# Tuning a minibinder against a LytTR family regulator

The surface covered by this 64-residue minibinder has two parts: a hydrophobic patch formed by helices and a strand, and neighbouring loops whose backbone is open to hydrogen bonding. It belongs to a LytTR family transcriptional regulator from *Pedobacter* sp.

Target sequence: MLFNKIYMNSIQLPGYANLTAIKLIVWLEGEANYTRVHYQDGTTTLVTKSLNHFEQYGHFVRVHRSIMVNSVYVHEFTSNKGRSGLLRLSTGTRVPVSRTHLPMVGSLFGVKQ

Starting binder: MKFPMGPLAREYLRNAARYARKYAEAVERGESEELVERLFRFAVSFASVHAEQYLEEIRQRLAQ

Predicted structure:
């Protein structure tokens, strides 16, 4: 339950000697036991950690079974009457929000604030 | 503070404040544990990234 890395702004990715600034990571895509890391500059890397590994960092939130987003990059959230949702990231990327994640995503990123 | 804050550090600060407020409200309302925890995480995370960004801005100015 406890997230002992929630305040960290850098992450040690498998296979990389240097820490990676989390602010450079836009969103994460699960691919079996691997995660594709999508960076601000449009490049990606594939790392040998599952998507669940990234839950321990406070910046990331699960929005789909296979997608986590960096909250720093969330620009706009829209939903279609609780059936589906869409997040627009400040980089222009659009990611789907699954039905099961809509309530949490709406509470975090909804217009009412 | 004698070091003006840049736009990125200001954006992180705004979000830190936004989620701290949402967190406090969620606690007061007795919202679900999952929502309260997520709001706590966002509040802490944005405060952390704000501090890192602003201190780096200060460090760079002092190095000049």
């Amino acid at each position: 339950m406890l997230f002992n890395k929630i305040y960290m702004n850098s992450i040690q990715l498998p296979g990389y000697a240097n820490l990676t600034a989390i602010k450079l990571i836009v969103w994460l895509e699960g691919e079996a036991n691997y995660t594709r890391v999508h960076y601000q500059d449009g490049t990606t890397t594939l790392v040998t950690k599952s998507l669940n590994h990234f839950e321990q960092y406070g910046h990331f939130v699960r929005v789909h079974r296979s997608i986590m987003v960096n909250s720093v990059y969330v620009h706009e959230f829209t939903s279609n009457k609780g059936r589906s949702g869409l997040l627009r990231l400040s980089t222009g990327t659009r990611v789907p929000v699954s039905r099961t994640h809509l309530p949490m995503v709406g509470s975090l990123f909804g217009v009412k604030q | 503070m004698k070091f003006p804050m840049g736009p990125l550090a200001r954006e992180y600060l705004r979000n830190a404040a936004r989620y701290a407020r949402k967190y406090a409200e969620a606690v007061e309302r007795g919202e679900s544990e999952e929502l309260v925890e997520r709001l706590f995480r966002f509040a802490v995370s944005f405060a952390s990234v704000h501090a890192e960004q602003y201190l780096e801005e200060i460090r760079q100015r002092l190095a000049q």

The binder's second helix makes most of the starting contacts, with help from the first. Each round applies its swaps to the current lead, the best design so far. All structures and outcomes here are computed, and none has been measured in a lab.

## Round 1: K22Q and E37Y

How do K22Q and E37Y alter recognition of the target? Predicted recognition is about unchanged. Binder position 22, on the first helix, only brushes the target either way. On the second helix, Y37 packs against target I6 where E37 met target F3, apparently an even trade. The starting design remains the current lead.

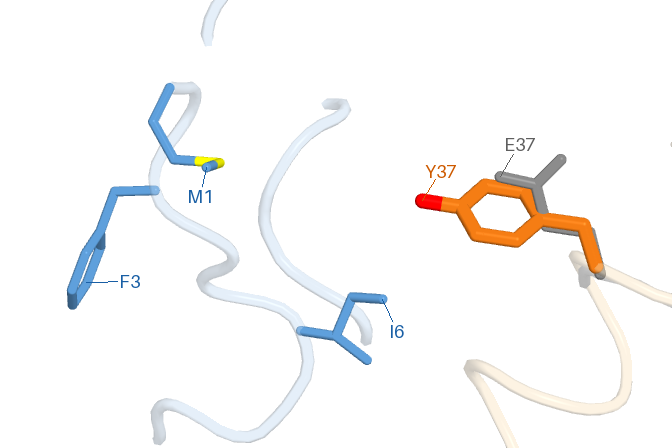
E37Y near target M1, F3 and I6, with the old side chain gray, the new one orange and target residues blue. Each close-up shows one of several predicted models, with close polar atoms joined by dashes; the description keeps to bonds found in a majority of the models.

## Round 2: R41N

Can I order R41N without worrying about losing binding? No, binding is predicted to drop. Binder R41 lies against target I6 and hydrogen-bonds to the backbone of target E55. The variant has no reliable pose, but asparagine is plausibly too short to do both jobs. Arginine stays.

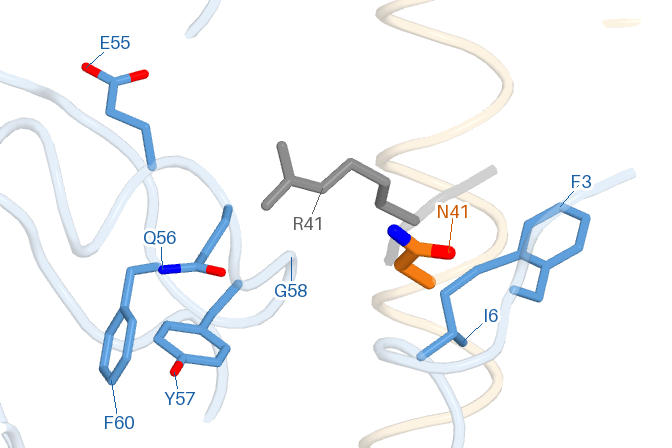
R41N beside target I6, E55 and G58.

## Round 3: V44M

Is the effect of V44M on affinity positive, negative or null? Roughly null, by prediction. Binder V44 rests on target I6 and Y7 in the N-terminal loop, while methionine only grazes Y7. The looser contact seems to cost little, and valine stays.

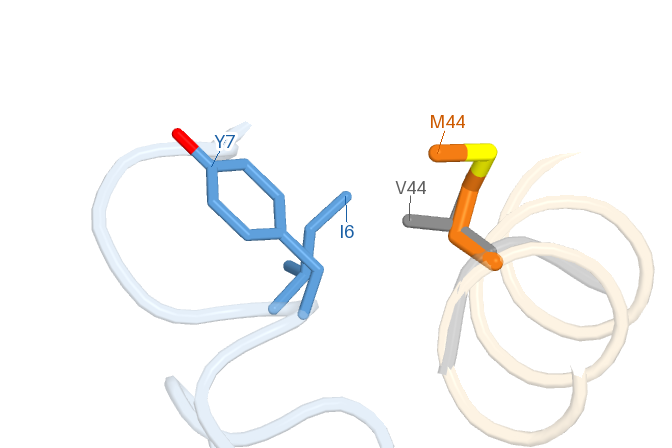
V44M beside target I6 and Y7.

## Round 4: S48V

Good or bad for binding: S48V? Bad, the prediction says. Late in the binder's second helix, S48 hydrogen-bonds to target N9 and the backbone of target Y7. The variant cannot be placed with confidence, but losing the hydroxyl is a likely cause. Serine stays.

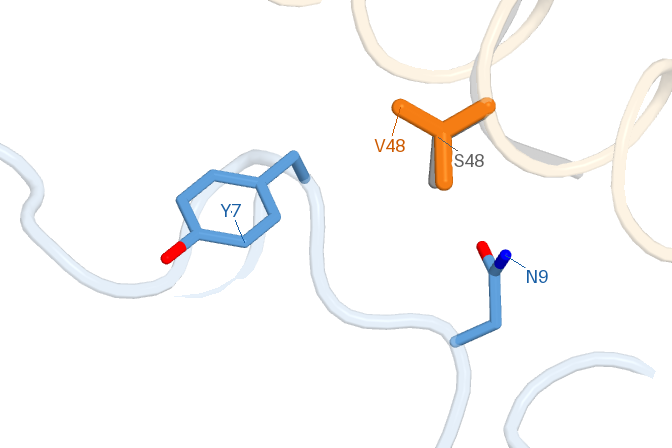
S48V, overlaid on the earlier pose, near target Y7 and N9.

## Round 5: S45H

What does S45H do to recognition? Modelled recognition worsens. Binder S45 sits against target H59 and bridges the backbones of target I6 and G58 with hydrogen bonds. A histidine ring may be too bulky for that gap, though its pose is uncertain. The swap is dropped.

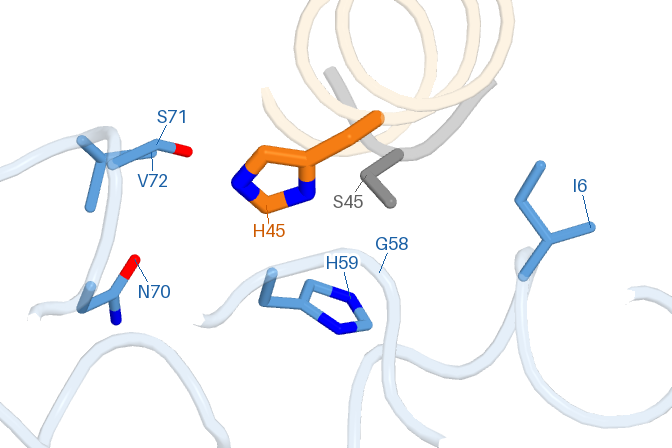
S45H among target I6, G58, H59 and S71.

## Round 6: L35E

Can I make L35E without losing binding? No, predicted binding falls sharply. Early in the binder's second helix, L35 covers target M104 and S107. No dependable pose emerges for glutamate, whose charge would probably be costly to bury against this greasy helix. Leucine stays.

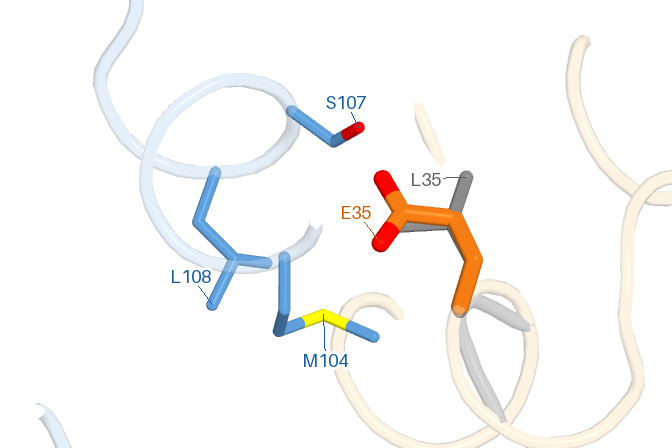
L35E, overlaid on the earlier pose, near target M104, S107 and L108.

## Round 7: R18K and R41K

Do R18K and R41K raise affinity, lower it or leave it alone? Predicted affinity hardly moves. On the binder's first helix, K18 gives up arginine's faint contacts. Binder K41 keeps the contact with target I6 and the bond to the E55 backbone, and also meets target F3 and G58. Beside round 2, this suggests that a long, positive side chain suits position 41. Neither swap is kept.

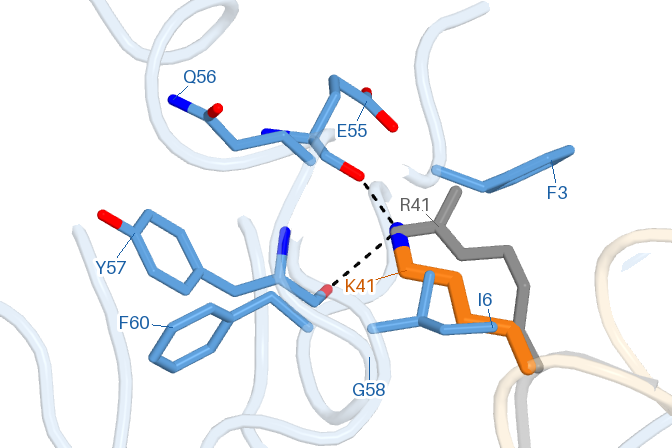
R41K beside target F3, I6, E55 and G58.

## Round 8: R38M

Good or bad for binding: R38M? Good: predicted binding improves. Binder R38 forms a salt bridge with target E55 and a hydrogen bond to the target's F60 backbone. Methionine loses both, but keeps target M104 and L108 and adds V61. An uncharged chain probably suits these hydrophobic neighbours enough to outweigh the lost bonds. R38M joins the current lead.

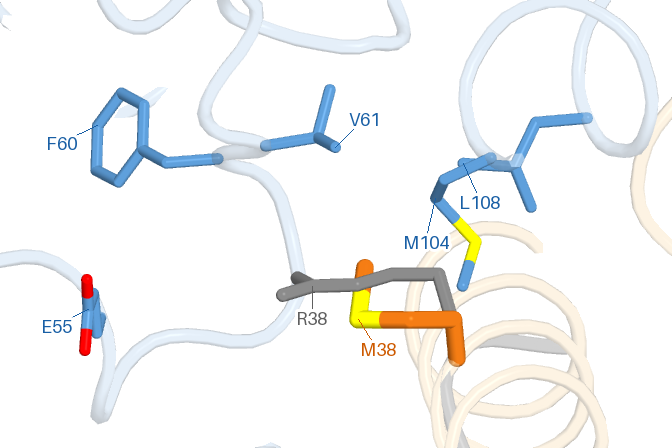
R38M among target E55, F60, V61, M104 and L108.

## Round 9: M38R and H50N

How do M38R and H50N change recognition? It is predicted to become far worse. Binder R38 regains its bond to target F60, without the salt bridge, and loses target V61. Binder S48 also loses its bond to target Y7. Position 50 on the binder has no steady contact either way, so contacts cannot explain any part it plays. Both swaps are dropped.

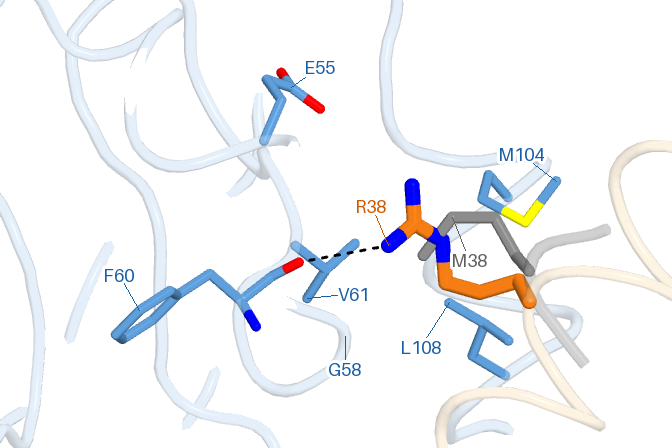
M38R among target F60, V61, M104 and L108.

## Round 10: R18F

Is R18F safe to order? Yes, binding is expected to hold about steady. Binder R18 skims target L108 and F109, and phenylalanine merely skims target V111 instead. Neither engages firmly, and the current lead stands.

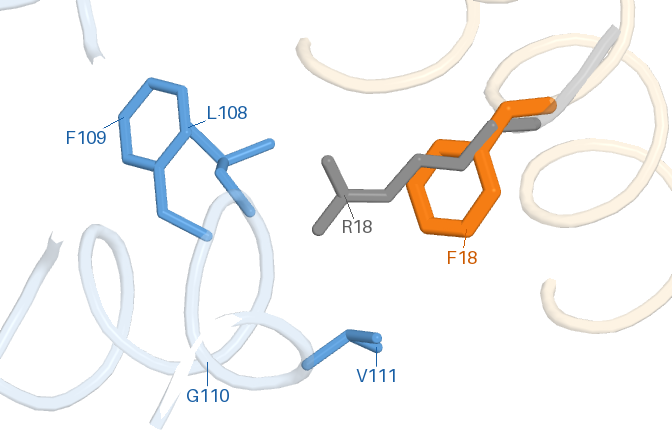
R18F near target L108, F109 and V111.

## Round 11: L39W and R41Q

Is the effect of L39W with R41Q positive, negative or null? Strongly negative for predicted affinity. Binder L39 touches target L108, while R41 spans target F3, I6, E55 and G58. The variant has no trustworthy pose. Tryptophan may crowd the patch and glutamine may lack reach or charge, but their effects cannot be separated. Neither is kept.

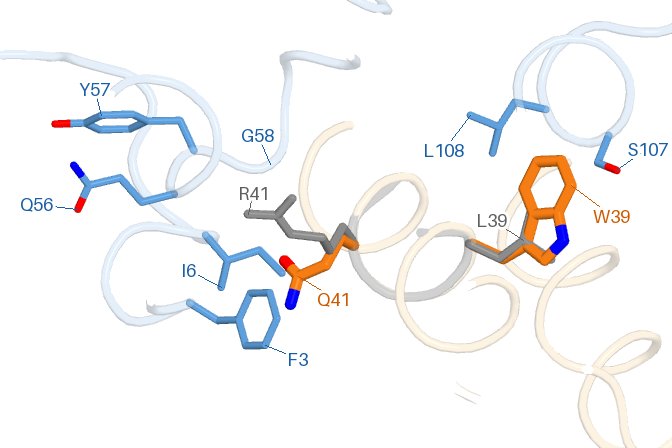
L39W and R41Q, overlaid on the earlier pose, near target F3, I6, G58 and L108.

## Round 12: E33D

Good or bad for binding: E33D? Neither, by prediction. At this spot on the binder's second helix, neither acid makes steady contact with the target. A few contacts change elsewhere with little net effect, and glutamate stays.

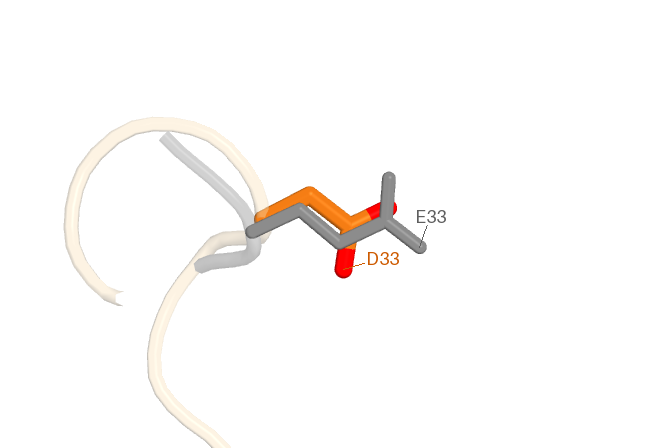
E33D, with no target residue close enough to draw.

## Round 13: F42I

How does F42I alter recognition? Predicted recognition improves. Binder F42 sits in the hydrophobic patch against target V61, S71, L108 and F109, and isoleucine keeps all but V61. The pose shifts: binder E37 and F40 reach target L2 and F3, binder K22 replaces Y19 in bonding to the target's L108 backbone, and binder Y12 leaves target V72. The smaller side chain may let the helix settle better. F42I joins R38M in the current lead.

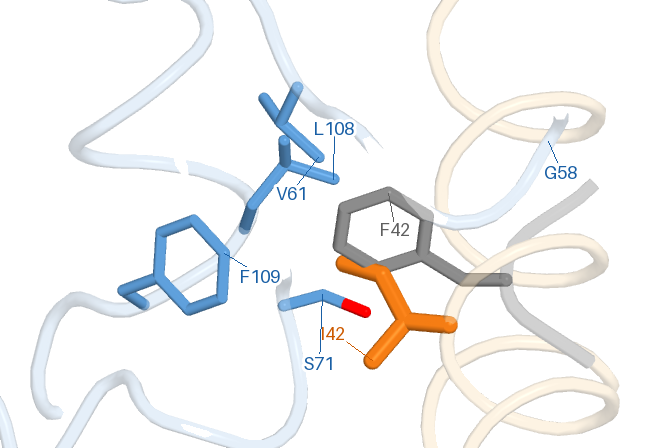
F42I among target V61, S71, L108 and F109.

## Round 14: F46H and E52D

Can I order F46H with E52D and keep binding? Yes, predicted binding stays about level. Binder H46 retains phenylalanine's contact with target V72 and adds S71. Binder D52 forms a salt bridge with target K23, which E52 simply rests against. The added contacts bring no clear benefit, so neither swap is kept.

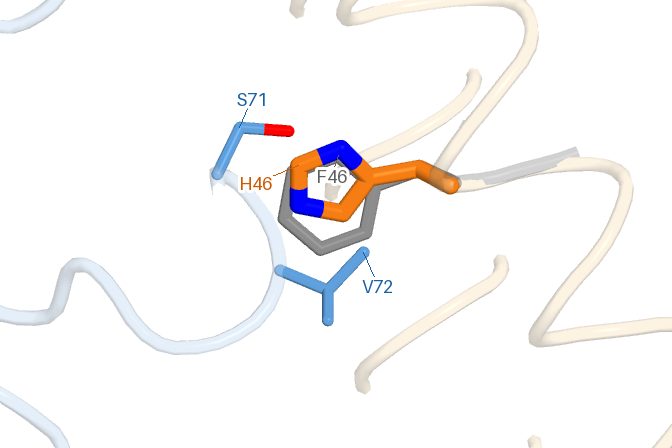
F46H beside target S71 and V72.

## Round 15: F46M

Which way does F46M move affinity, if at all? Down, in the prediction. Binder M46 also keeps target V72 and adds S71, while binder E37 and R41 lose target L2 and Y7, respectively. A flat ring may fit here better than a flexible chain, though the local contacts do not explain the drop. Phenylalanine stays.

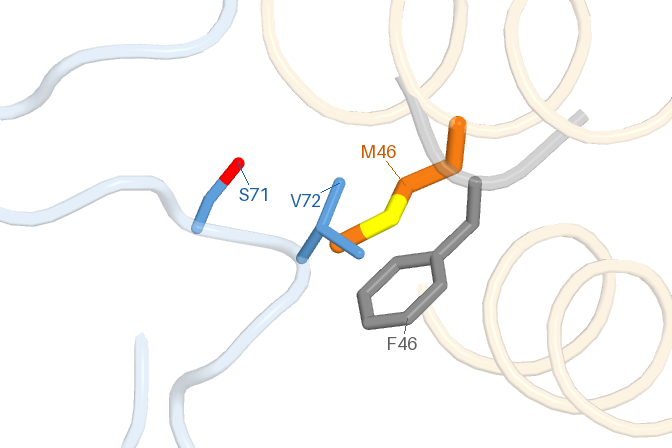
F46M beside target S71 and V72.

## Round 16: I42N

Good or bad for binding: I42N? Very bad, as modelled. Binder I42 nestles against target S71, L108 and F109, and the variant finds no convincing pose. Asparagine is similar in size but polar, which suggests that a compact residue here must also be hydrophobic. Isoleucine stays.

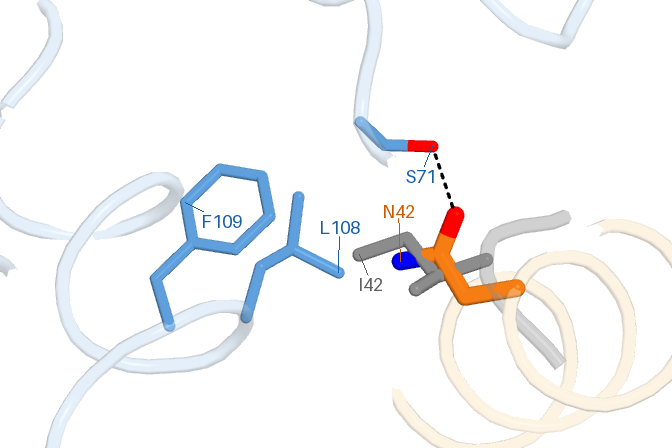
I42N beside target S71, L108 and F109.

## Round 17: E34H and F46M

What happens to recognition with E34H and F46M? It is predicted to worsen greatly. Binder E34 leans on target M104 and F46 on target V72, but their replacements cannot be reliably placed. F46M is already unfavorable alone, and the steeper fall suggests that E34H adds to the harm. Both are dropped.

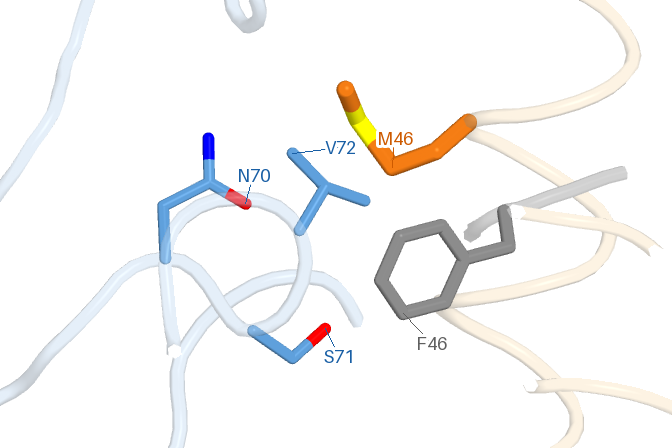
F46M, overlaid on the earlier pose, near target N70, S71 and V72.

## Round 18: R18Y and K22R

Can I order R18Y with K22R without risking binding? Yes, binding is predicted to improve. Binder R18 has no steady contact, whereas Y18 hydrogen-bonds to the backbone of target V111 and lies along target K112 and Q113. Binder R22 bonds to the target backbone at S107, where lysine used L108. Binder N15 and Y19 also gain hydrogen bonds, to target K112 and L108. Together the swaps seem to fasten the first helix to the target's C-terminal end, and both join the current lead.

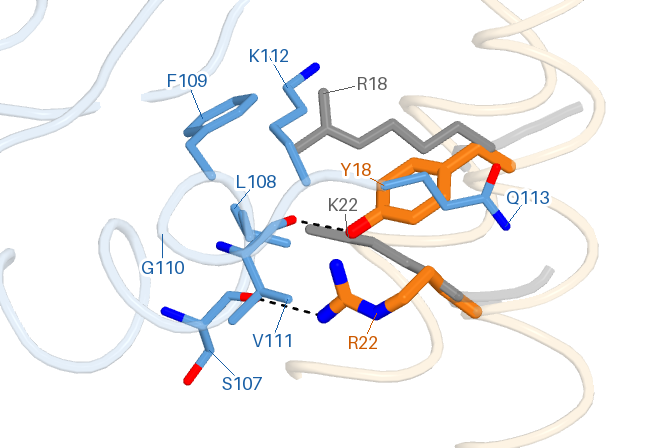
R18Y and K22R along target S107, L108, V111, K112 and Q113.

## Round 19: V44M

Is the effect of V44M on this lead positive, negative or null? Essentially null for predicted affinity, as in round 3. Either side chain packs against target Y7. Elsewhere, binder R22 gains target V111 while N15 and Y18 let go of target K112. Valine stays.

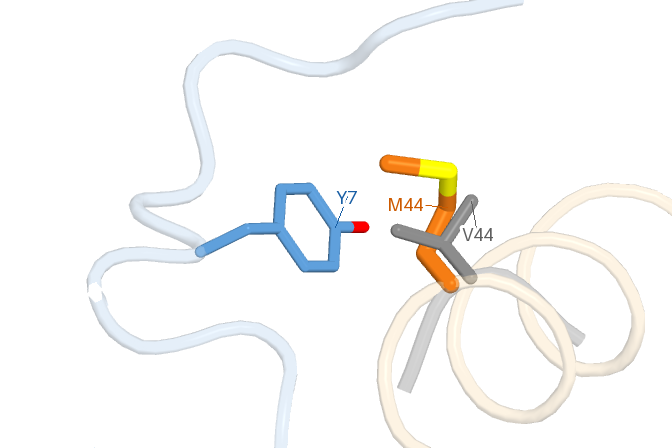
V44M beside target Y7.

## The design with R18Y, K22R, R38M and F42I

The best design carries these four swaps. It has a confidently modelled interface and is predicted to bind far better than the starting binder.

Final sequence: MKFPMGPLAREYLRNAAYYARRYAEAVERGESEELVEMLFRIAVSFASVHAEQYLEEIRQRLAQ

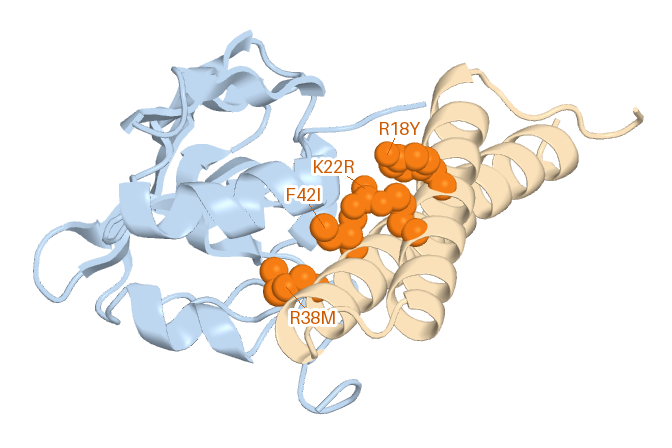
The final complex, with the target pale blue, the binder pale orange and the side chains from R18Y, K22R, R38M and F42I as orange spheres.

## What this target wants from a binder

The predictions favor nonpolar side chains over the patch formed by target V61, M104, L108 and F109. Binder L35, M38, L39 and I42 supply them, with methionine preferred to arginine at 38 and isoleucine to phenylalanine at 42. Next door, a ring at binder position 46 appears to suit target V72.

Around that core, the predictions favor hydrogen bonds, many to the target's backbone. On the binder, that means small serines at 45 and 48, a long positive residue at 41, and Y18 paired with R22 facing the target's C-terminal end. Binder positions 33 and 44 tolerate the swaps tried.

The predictions argue against putting charge at binder position 35 or polarity at 42, shortening 41, enlarging either serine, or placing methionine at 46. They also caution against judging a swap by the bonds it adds: over this hydrophobic patch, a well-matched nonpolar side chain can be worth more than a salt bridge.